Side-chain replacements in a minibinder for a YhcH/YjgK/YiaL family protein

The target is a YhcH/YjgK/YiaL family protein from Bacillales.

Target sequence: MIWNERLERSMVIFDKMDNLHLYLPEKIRRPILSSLINIDEKSPDETIYIDGKGIYLRIMSYPTSLRECPIEAHDKYVDIQSVLLGAEGIEIYNRQQLDIKKAYDDHNDVVFFHETDKQPVHYVNVYPGYFVLLFPHEAHRPQIAVNDTPLKIKKYVIKIRREYFDK

Starting binder: SEEELPSPEAVAEARAEGPIDSDIAYLARTVVQELKIEGNGEVTFSEARERFAENGLPFESDEDVRQFLSALDYVFDGDYSYLSI

Modelled complex:
């Protein structure tokens, strides 16, 4: 597994959940994978703390749309995003090429960007059984309807303090 | 309850940390999305409150709506709302 900061800026990690362990530092691997055993499409929307505020999981239910959500990024946390029911399109950008629309919100760990004519560096369709791993330099537009077909989804986001990926 | 629509107690509980009924979360986020489309990306808390009431989610004040949406991971810039993921 490679978390070189230079490689992270040039590469997007999208893979099968069976391979998730390959992308996690050893010290957080078992706690994260163990937390996922009891989560399914019938789970309520909630926050589950895996390691206090260092690692937590958020279960969310929302509609997808025809590319109407803003582009966002996070400064403090790395995201693992996966889908329990439905499917979600996610556009991924290098945040350095974007203009800030709404200043960083420290409480919510989020910054929002203006629309751009630049192409995303990647676009992924996240189905059940897959994940995308998003580092702070990777801005993203979520909630995109797969095959132009808006639908209800249930997903989770695992928020991991970025320091866990430091050497 | 005879219907899937939430009670006032369920709505009040959604303002606190803890599990939220996924149908409530989905309904609320759908209402906000619809209002954003109607308002060209802008939604007031008063408009949201009115539409929530029409969908069985009554609130006593606009501030209660703000707190409810904040618990559903919305971030605000004046009247603009952004779902943070």
């Amino acid at each position: 597994m490679i978390w070189n900061e230079r490689l992270e800026r040039s590469m997007v990690i999208f893979d099968k959940m069976d391979n998730l362990h390959l992308y996690l530092p050893e010290k957080i691997r078992r706690p994260i994978l163990s937390s996922l055993i009891n989560i399914d499409e019938k789970s309520p929307d909630e926050t589950i703390y895996i390691d206090g505020k260092g690692i937590y999981l958020r279960i969310m239910s929302y509609p997808t749309s025809l590319r109407e959500c803003p582009i966002e990024a996070h400064d403090k946390y790395v995201d693992i995003q996966s889908v329990l029911l439905g499917a979600e399109g996610i556009e991924i950008y290098n945040r350095q090429q974007l203009d800030i629309k709404k200043a960083y919100d420290d409480h919510n760990d989020v910054v929002f960007f203006h629309e751009t004519d630049k192409q995303p560096v990647h676009y992924v369709n996240v189905y059940p059984g897959y994940f995308v791993l998003l580092f702070p330099h990777e801005a993203h537009r979520p909630q995109i309807a797969v095959n132009d077909t808006p639908l209800k989804i249930k997903k989770y986001v695992i928020k991991i303090r970025r320091e866990y990926f430091d050497k | 309850s005879e219907e899937e629509l939430p009670s006032p107690e369920a709505v009040a509980e959604a303002r606190a940390e803890g599990p939220i009924d996924s149908d409530i979360a989905y309904l609320a986020r759908t209402v906000v999305q619809e209002l954003k489309i109607e308002g060209n990306g802008e939604v007031t808390f008063s408009e949201a409150r009115e539409r929530f009431a029409e969908n069985g989610l009554p609130f006593e004040s606009d501030e209660d709506v703000r707190q409810f949406l904040s618990a559903l991971d919305y971030v605000f810039d004046g009247d603009y709302s952004y779902l943070s993921i």

All structures and binding effects described here are computer predictions, not measurements.

The first mutant combines Glu3Leu, Gln33Asn and Ser70Glu, and it ranks better than the starting binder. In the binder's second helix, Gln33 rests against target Pro63, whereas the shorter Asn only grazes Pro63 and Ser65. Positions 3 and 70 make no lasting contact. Binder Val75 gains contact with target Lys102, but nothing clearly explains the improvement. This mutant becomes the template, the design on which further replacements are made.

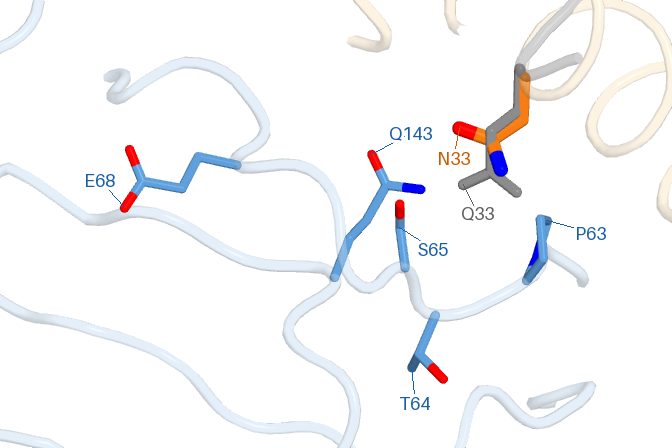
Gln33Asn near target Pro63 and Ser65, with the old side chain in gray, the new one in orange and target residues in blue. Each close-up shows one of several predicted models, with close polar atoms joined by dashes; the text follows the consensus of the predictions, so the two can differ.

Pro19Lys with Ser81Ala is predicted to be beneficial. Loop residue 19 lies against target Pro44 and Glu46 before and after, and position 81 stays out of contact. A positive lysine may suit the acidic Glu46, although no salt bridge appears. Both replacements join the template.

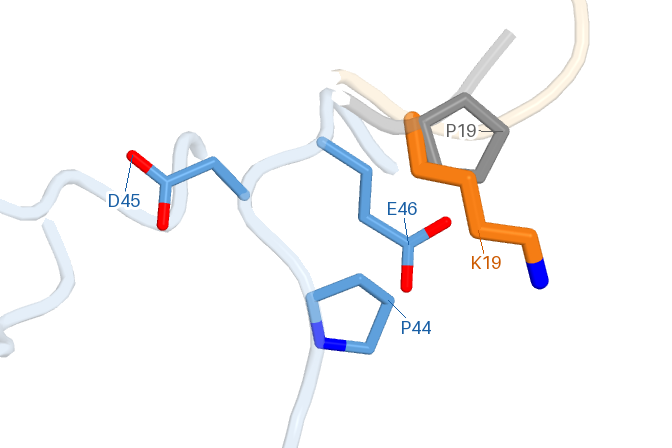
Pro19Lys beside target Pro44, Asp45 and Glu46.

With Arg15Ser, Tyr82Phe and Ile85Ser, predicted binding is much weaker. Position 15 makes no stable contact, and Phe82 keeps the tyrosine's partners. At the binder's C-terminus, Ser85 retains the backbone hydrogen bonds to target Glu72, His74 and Lys159 but loses the isoleucine's contact with Tyr62 and Pro142. That lost hydrophobic packing is the likeliest cause, though it is not tested alone.

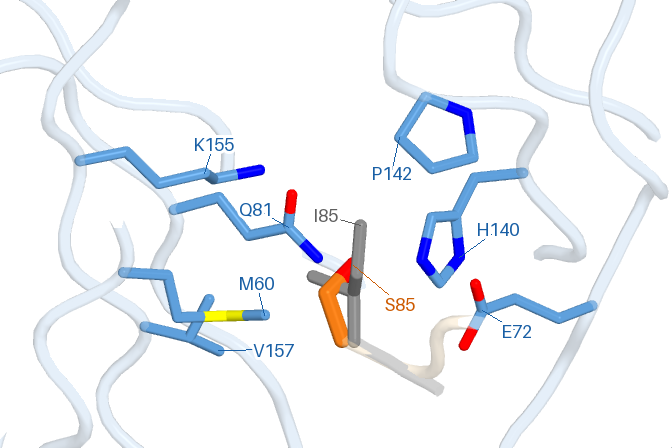
Ile85Ser among target Met60, Glu72 and Pro142.

Tyr82Val alone ranks far worse than the template. From the binder's second strand, the tyrosine reaches target Pro70, Lys102 and Phe112. Valine no longer reaches Lys102, and binder Lys19 loses target Pro44. A short, branched side chain may fit this patch less well than a flat ring.

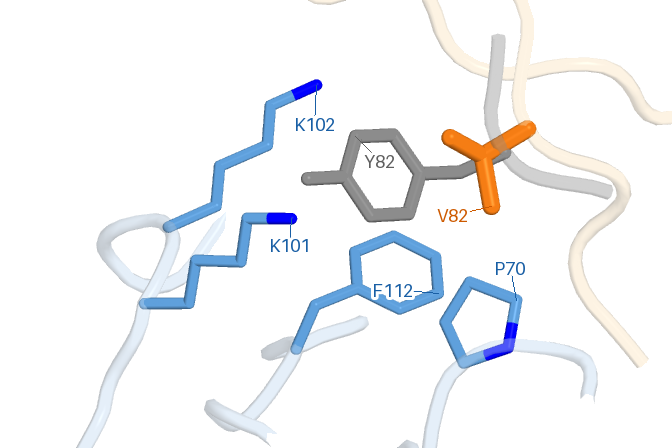
Tyr82Val with target Pro70, Lys102 and Phe112.

Ser22Trp is predicted to be strongly deleterious. Ser22, in the second helix, hydrogen-bonds to target Asp45, including its backbone, and to Lys154. With tryptophan, the binder cannot be placed reliably on the target, suggesting that this polar site has no room for a large ring.

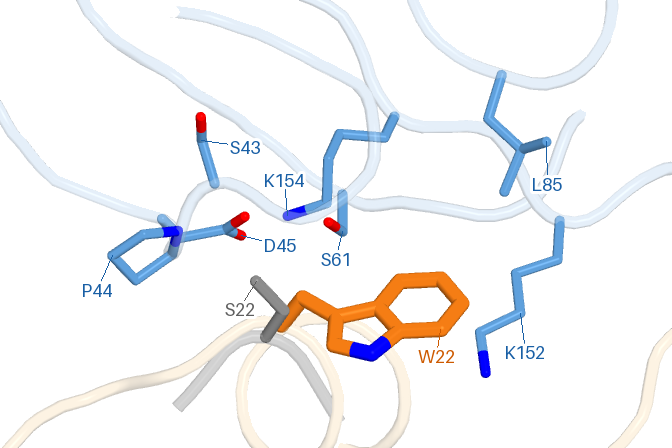
Ser22Trp near target Asp45, Ser61 and Lys154.

The mutant carrying Asp77Pro and Ile85Leu is predicted to bind far worse. In the template, Asp77 touches target Lys102, and Ile85 nestles against target Met60, Tyr62 and Pro142. The mutant has no dependable bound structure. Proline could disrupt the binder's first strand, or leucine's different branching could spoil the terminal fit.

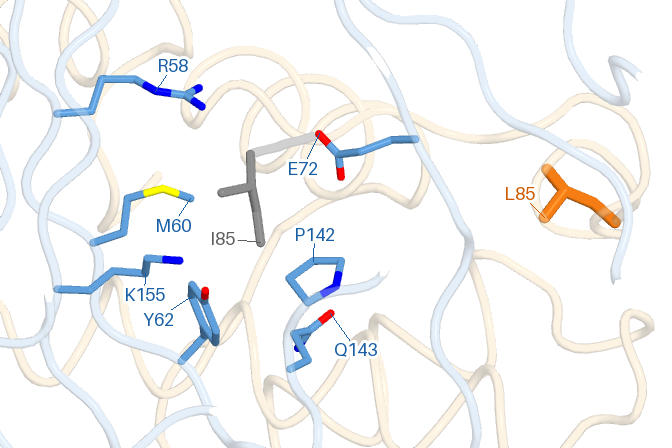
Ile85Leu, overlaid on the template's pose, with target Met60, Tyr62 and Pro142.

Ser22Asn makes predicted binding much weaker. Asparagine keeps the hydrogen bond to the backbone of target Asp45 and touches Pro44, but gives up serine's other bonds to Asp45 and Lys154. The salt bridge from binder Asp23 to target Lys152 also goes. Even a modestly larger polar group seems unable to copy the hydroxyl's geometry.

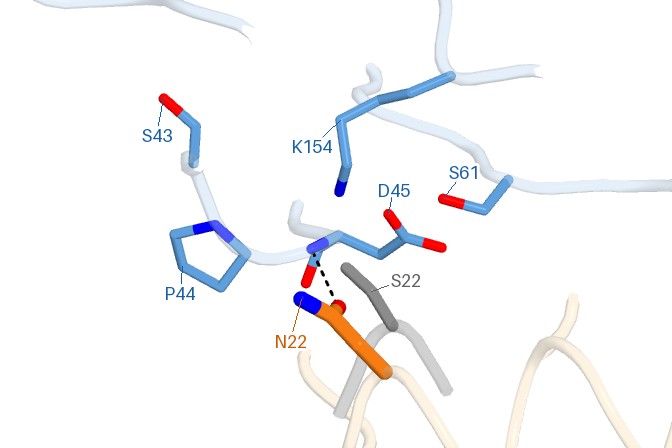
Ser22Asn beside target Pro44, Asp45 and Lys154.

Together, Val75Lys and Ser84Asn rank far worse. Val75, on the first strand, sits against target Lys102, Asn108 and Phe112. Lysine keeps only Asn108, now with a hydrogen bond, and binder Tyr82 loses target Pro70 and Lys102. Asn84 preserves its backbone bond to target Arg58, so suspicion falls on the charge replacing a compact nonpolar contact at 75.

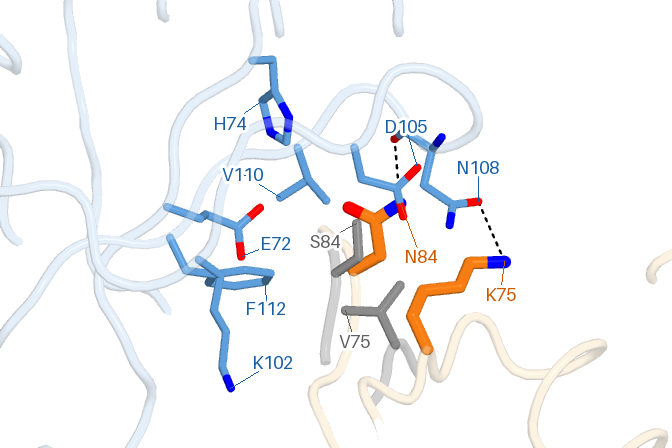
Val75Lys and Ser84Asn with target Lys102, Asn108 and Phe112.

The combination of Asn33Asp, Tyr82Ser and Ser84Ala is predicted to be neutral, and the template stays. Ser82 retains only target Phe112, while Ala84 trades a backbone bond to target Arg58 for contact with Val110. Asp33 gains a hydrogen bond to target Ser65 and a salt bridge with Arg67. These gains may offset the missing ring, which is evidently dispensable in this setting.

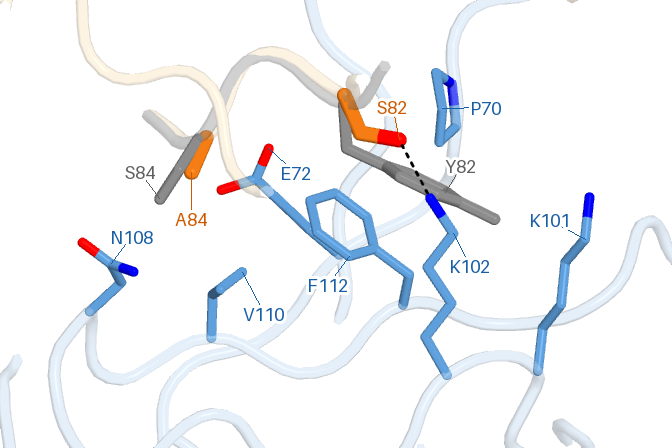
Tyr82Ser and Ser84Ala near target Pro70, Val110 and Phe112.

Arg29Asn, Ile37Gln and Asp73Trp are jointly predicted to be highly deleterious. In the template, Arg29 forms a salt bridge with target Asp45, bonds to the backbone of Ser61 and lies along Tyr62. Binder Asp73 pairs with target Arg58, and binder Ile37 touches target Arg67. The mutant yields no trustworthy complex, plausibly because the complementary charges are gone.

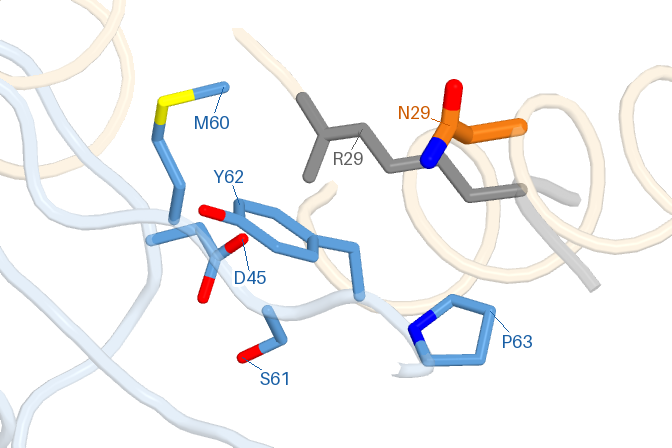
Arg29Asn, superimposed on the template's pose, with target Asp45, Ser61 and Tyr62.

With Lys36Asn, Glu63Asp and Tyr80Asp, predicted binding is stronger. Lys36 has no lasting partner, whereas Asn36 meets target Arg67, and binder Asn33 gains hydrogen bonds to target Ser65 and Arg67. Removing a positive charge near that arginine may help the helix settle. Binder position 63 stays out of contact, and position 80 still just brushes target Lys101. All three replacements enter the template.

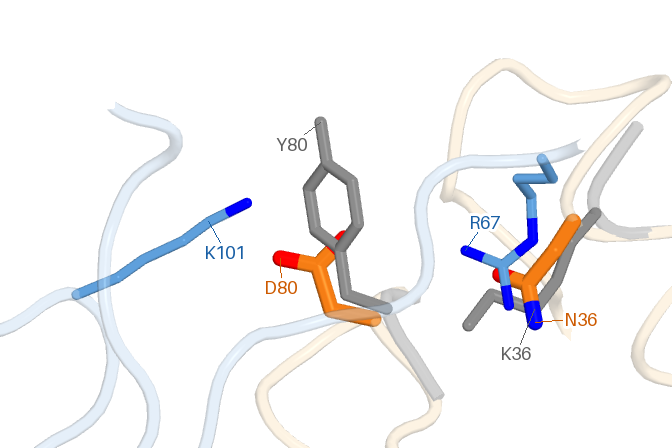
Lys36Asn and Tyr80Asp with target Arg67 and Lys101.

A mutant with Asp23Ala, Arg29Gln and Phe76Tyr ranks far worse. Its placement on the target is uncertain, so only the old contacts offer clues. Phe76 hardly meets the target, while Asp23 and Arg29 form salt bridges with target Lys152 and Asp45, respectively. Losing the arginine is again a plausible cause, though never isolated.

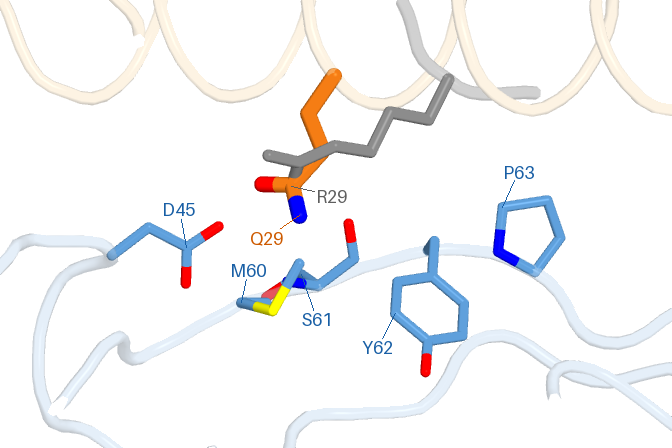
Arg29Gln near target Asp45, Ser61 and Tyr62.

Combining Ser22Arg, Ile37Glu and Tyr82Leu gives a design predicted to bind much worse. Arg22 loses all of serine's hydrogen bonds to the target, residue 37 shifts from target Arg67 to Pro63, and Leu82 misses target Lys102. Given the earlier single replacements, positions 22 and 82 could both contribute.

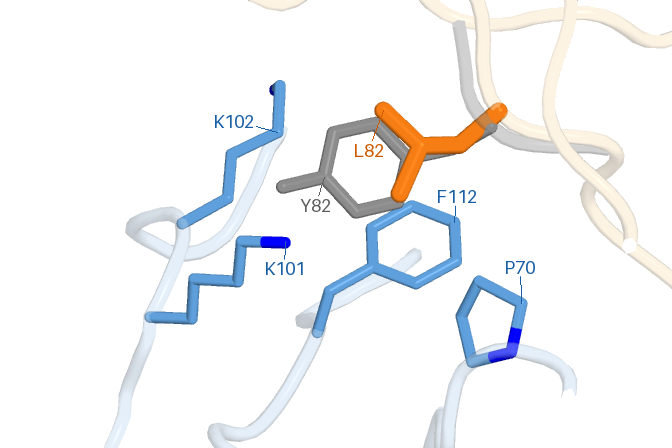
Tyr82Leu beside target Pro70, Lys102 and Phe112.

Predicted binding is far weaker for Ser22His with Thr30Phe and Asn36Asp. His22 only skims the site where serine bonds, and Asp36 nearly loses target Arg67 despite its opposite charge. Phe30 leans more fully on target Pro63, but binder Ile20 and Asn33 lose hydrogen bonds to target Asp45 and Ser65, respectively. Added bulk may be displacing the second helix.

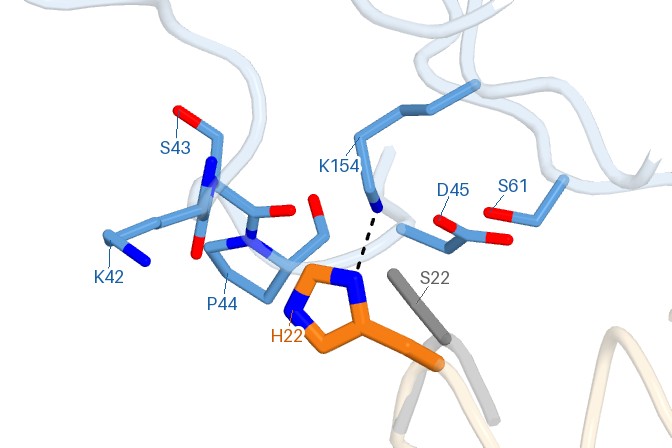
Ser22His among target Ser43, Asp45 and Lys154.

Asp23Glu ranks about level with the template and is not kept. The longer side chain makes the same salt bridge with target Lys152, whose flexibility probably accommodates either acid.

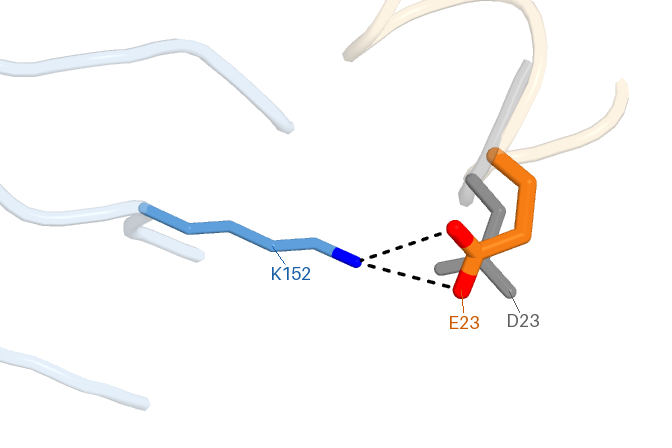
Asp23Glu with target Lys152.

Ile20Ser is predicted to be beneficial and is kept. Loop residue 20 gives up its backbone hydrogen bond to target Asp45, and the binder's N-terminus takes over: Leu3 and Ser1 pair backbone to backbone with target Asp45 and Thr47, while binder Glu2 touches target Pro44. This strand-like pairing may outweigh the bonds lost from binder Ser22, Asp23 and Asn33 to target Lys154, Lys152 and Arg67, respectively.

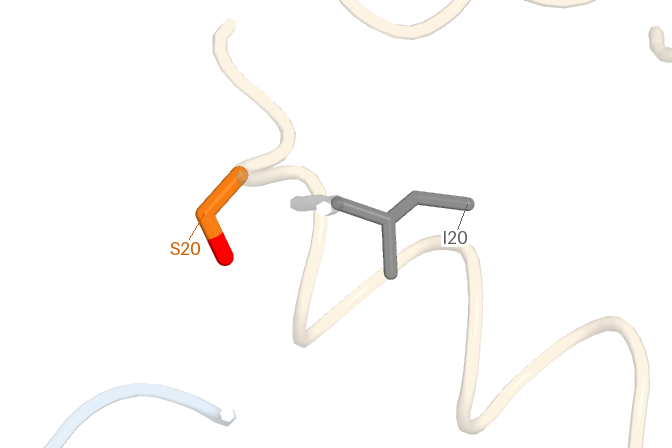
Ile20Ser, with the previous binder overlaid on the new pose and no target residue near enough to draw.

This last mutant is the best overall and ranks far better than the start, with a confidently predicted interface. It carries Glu3Leu, Pro19Lys, Ile20Ser, Gln33Asn, Lys36Asn, Glu63Asp, Ser70Glu, Tyr80Asp and Ser81Ala.

Final binder: SELELPSPEAVAEARAEGKSDSDIAYLARTVVNELNIEGNGEVTFSEARERFAENGLPFESDDDVRQFLEALDYVFDGDDAYLSI

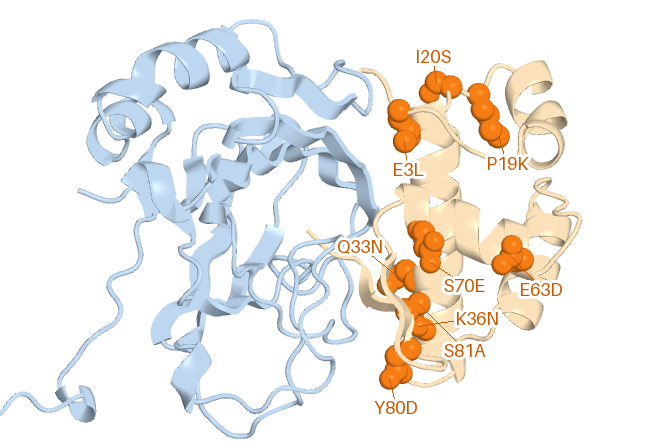
The final complex, with the target in pale blue, the binder in pale orange and side chains that differ from the start as orange spheres.

Along the binder's second helix, the predictions favor a small hydroxyl at 22 and, less directly, arginine at 29, both engaging target Asp45. Binder Tyr26 covers target Tyr62 and Pro63, and short polar residues at binder positions 33 and 36 suit target Ser65 and Arg67. Backbone pairing between the binder's N-terminus and target Asp45 and Thr47 also appears helpful.

Toward the C-terminus, the favored designs keep a compact, nonpolar Val75 and an aromatic Tyr82 against target Phe112, and a hydrophobic Ile85 against target Tyr62 and Pro142. Acidic residues at binder positions 73 and 80 face target Arg58 and Lys101. The predictions argue most clearly against enlarging Ser22 or putting valine at 82. Combined replacements also caution against removing Arg29 or Asp73, and against lysine at 75, proline at 77 or serine at 85.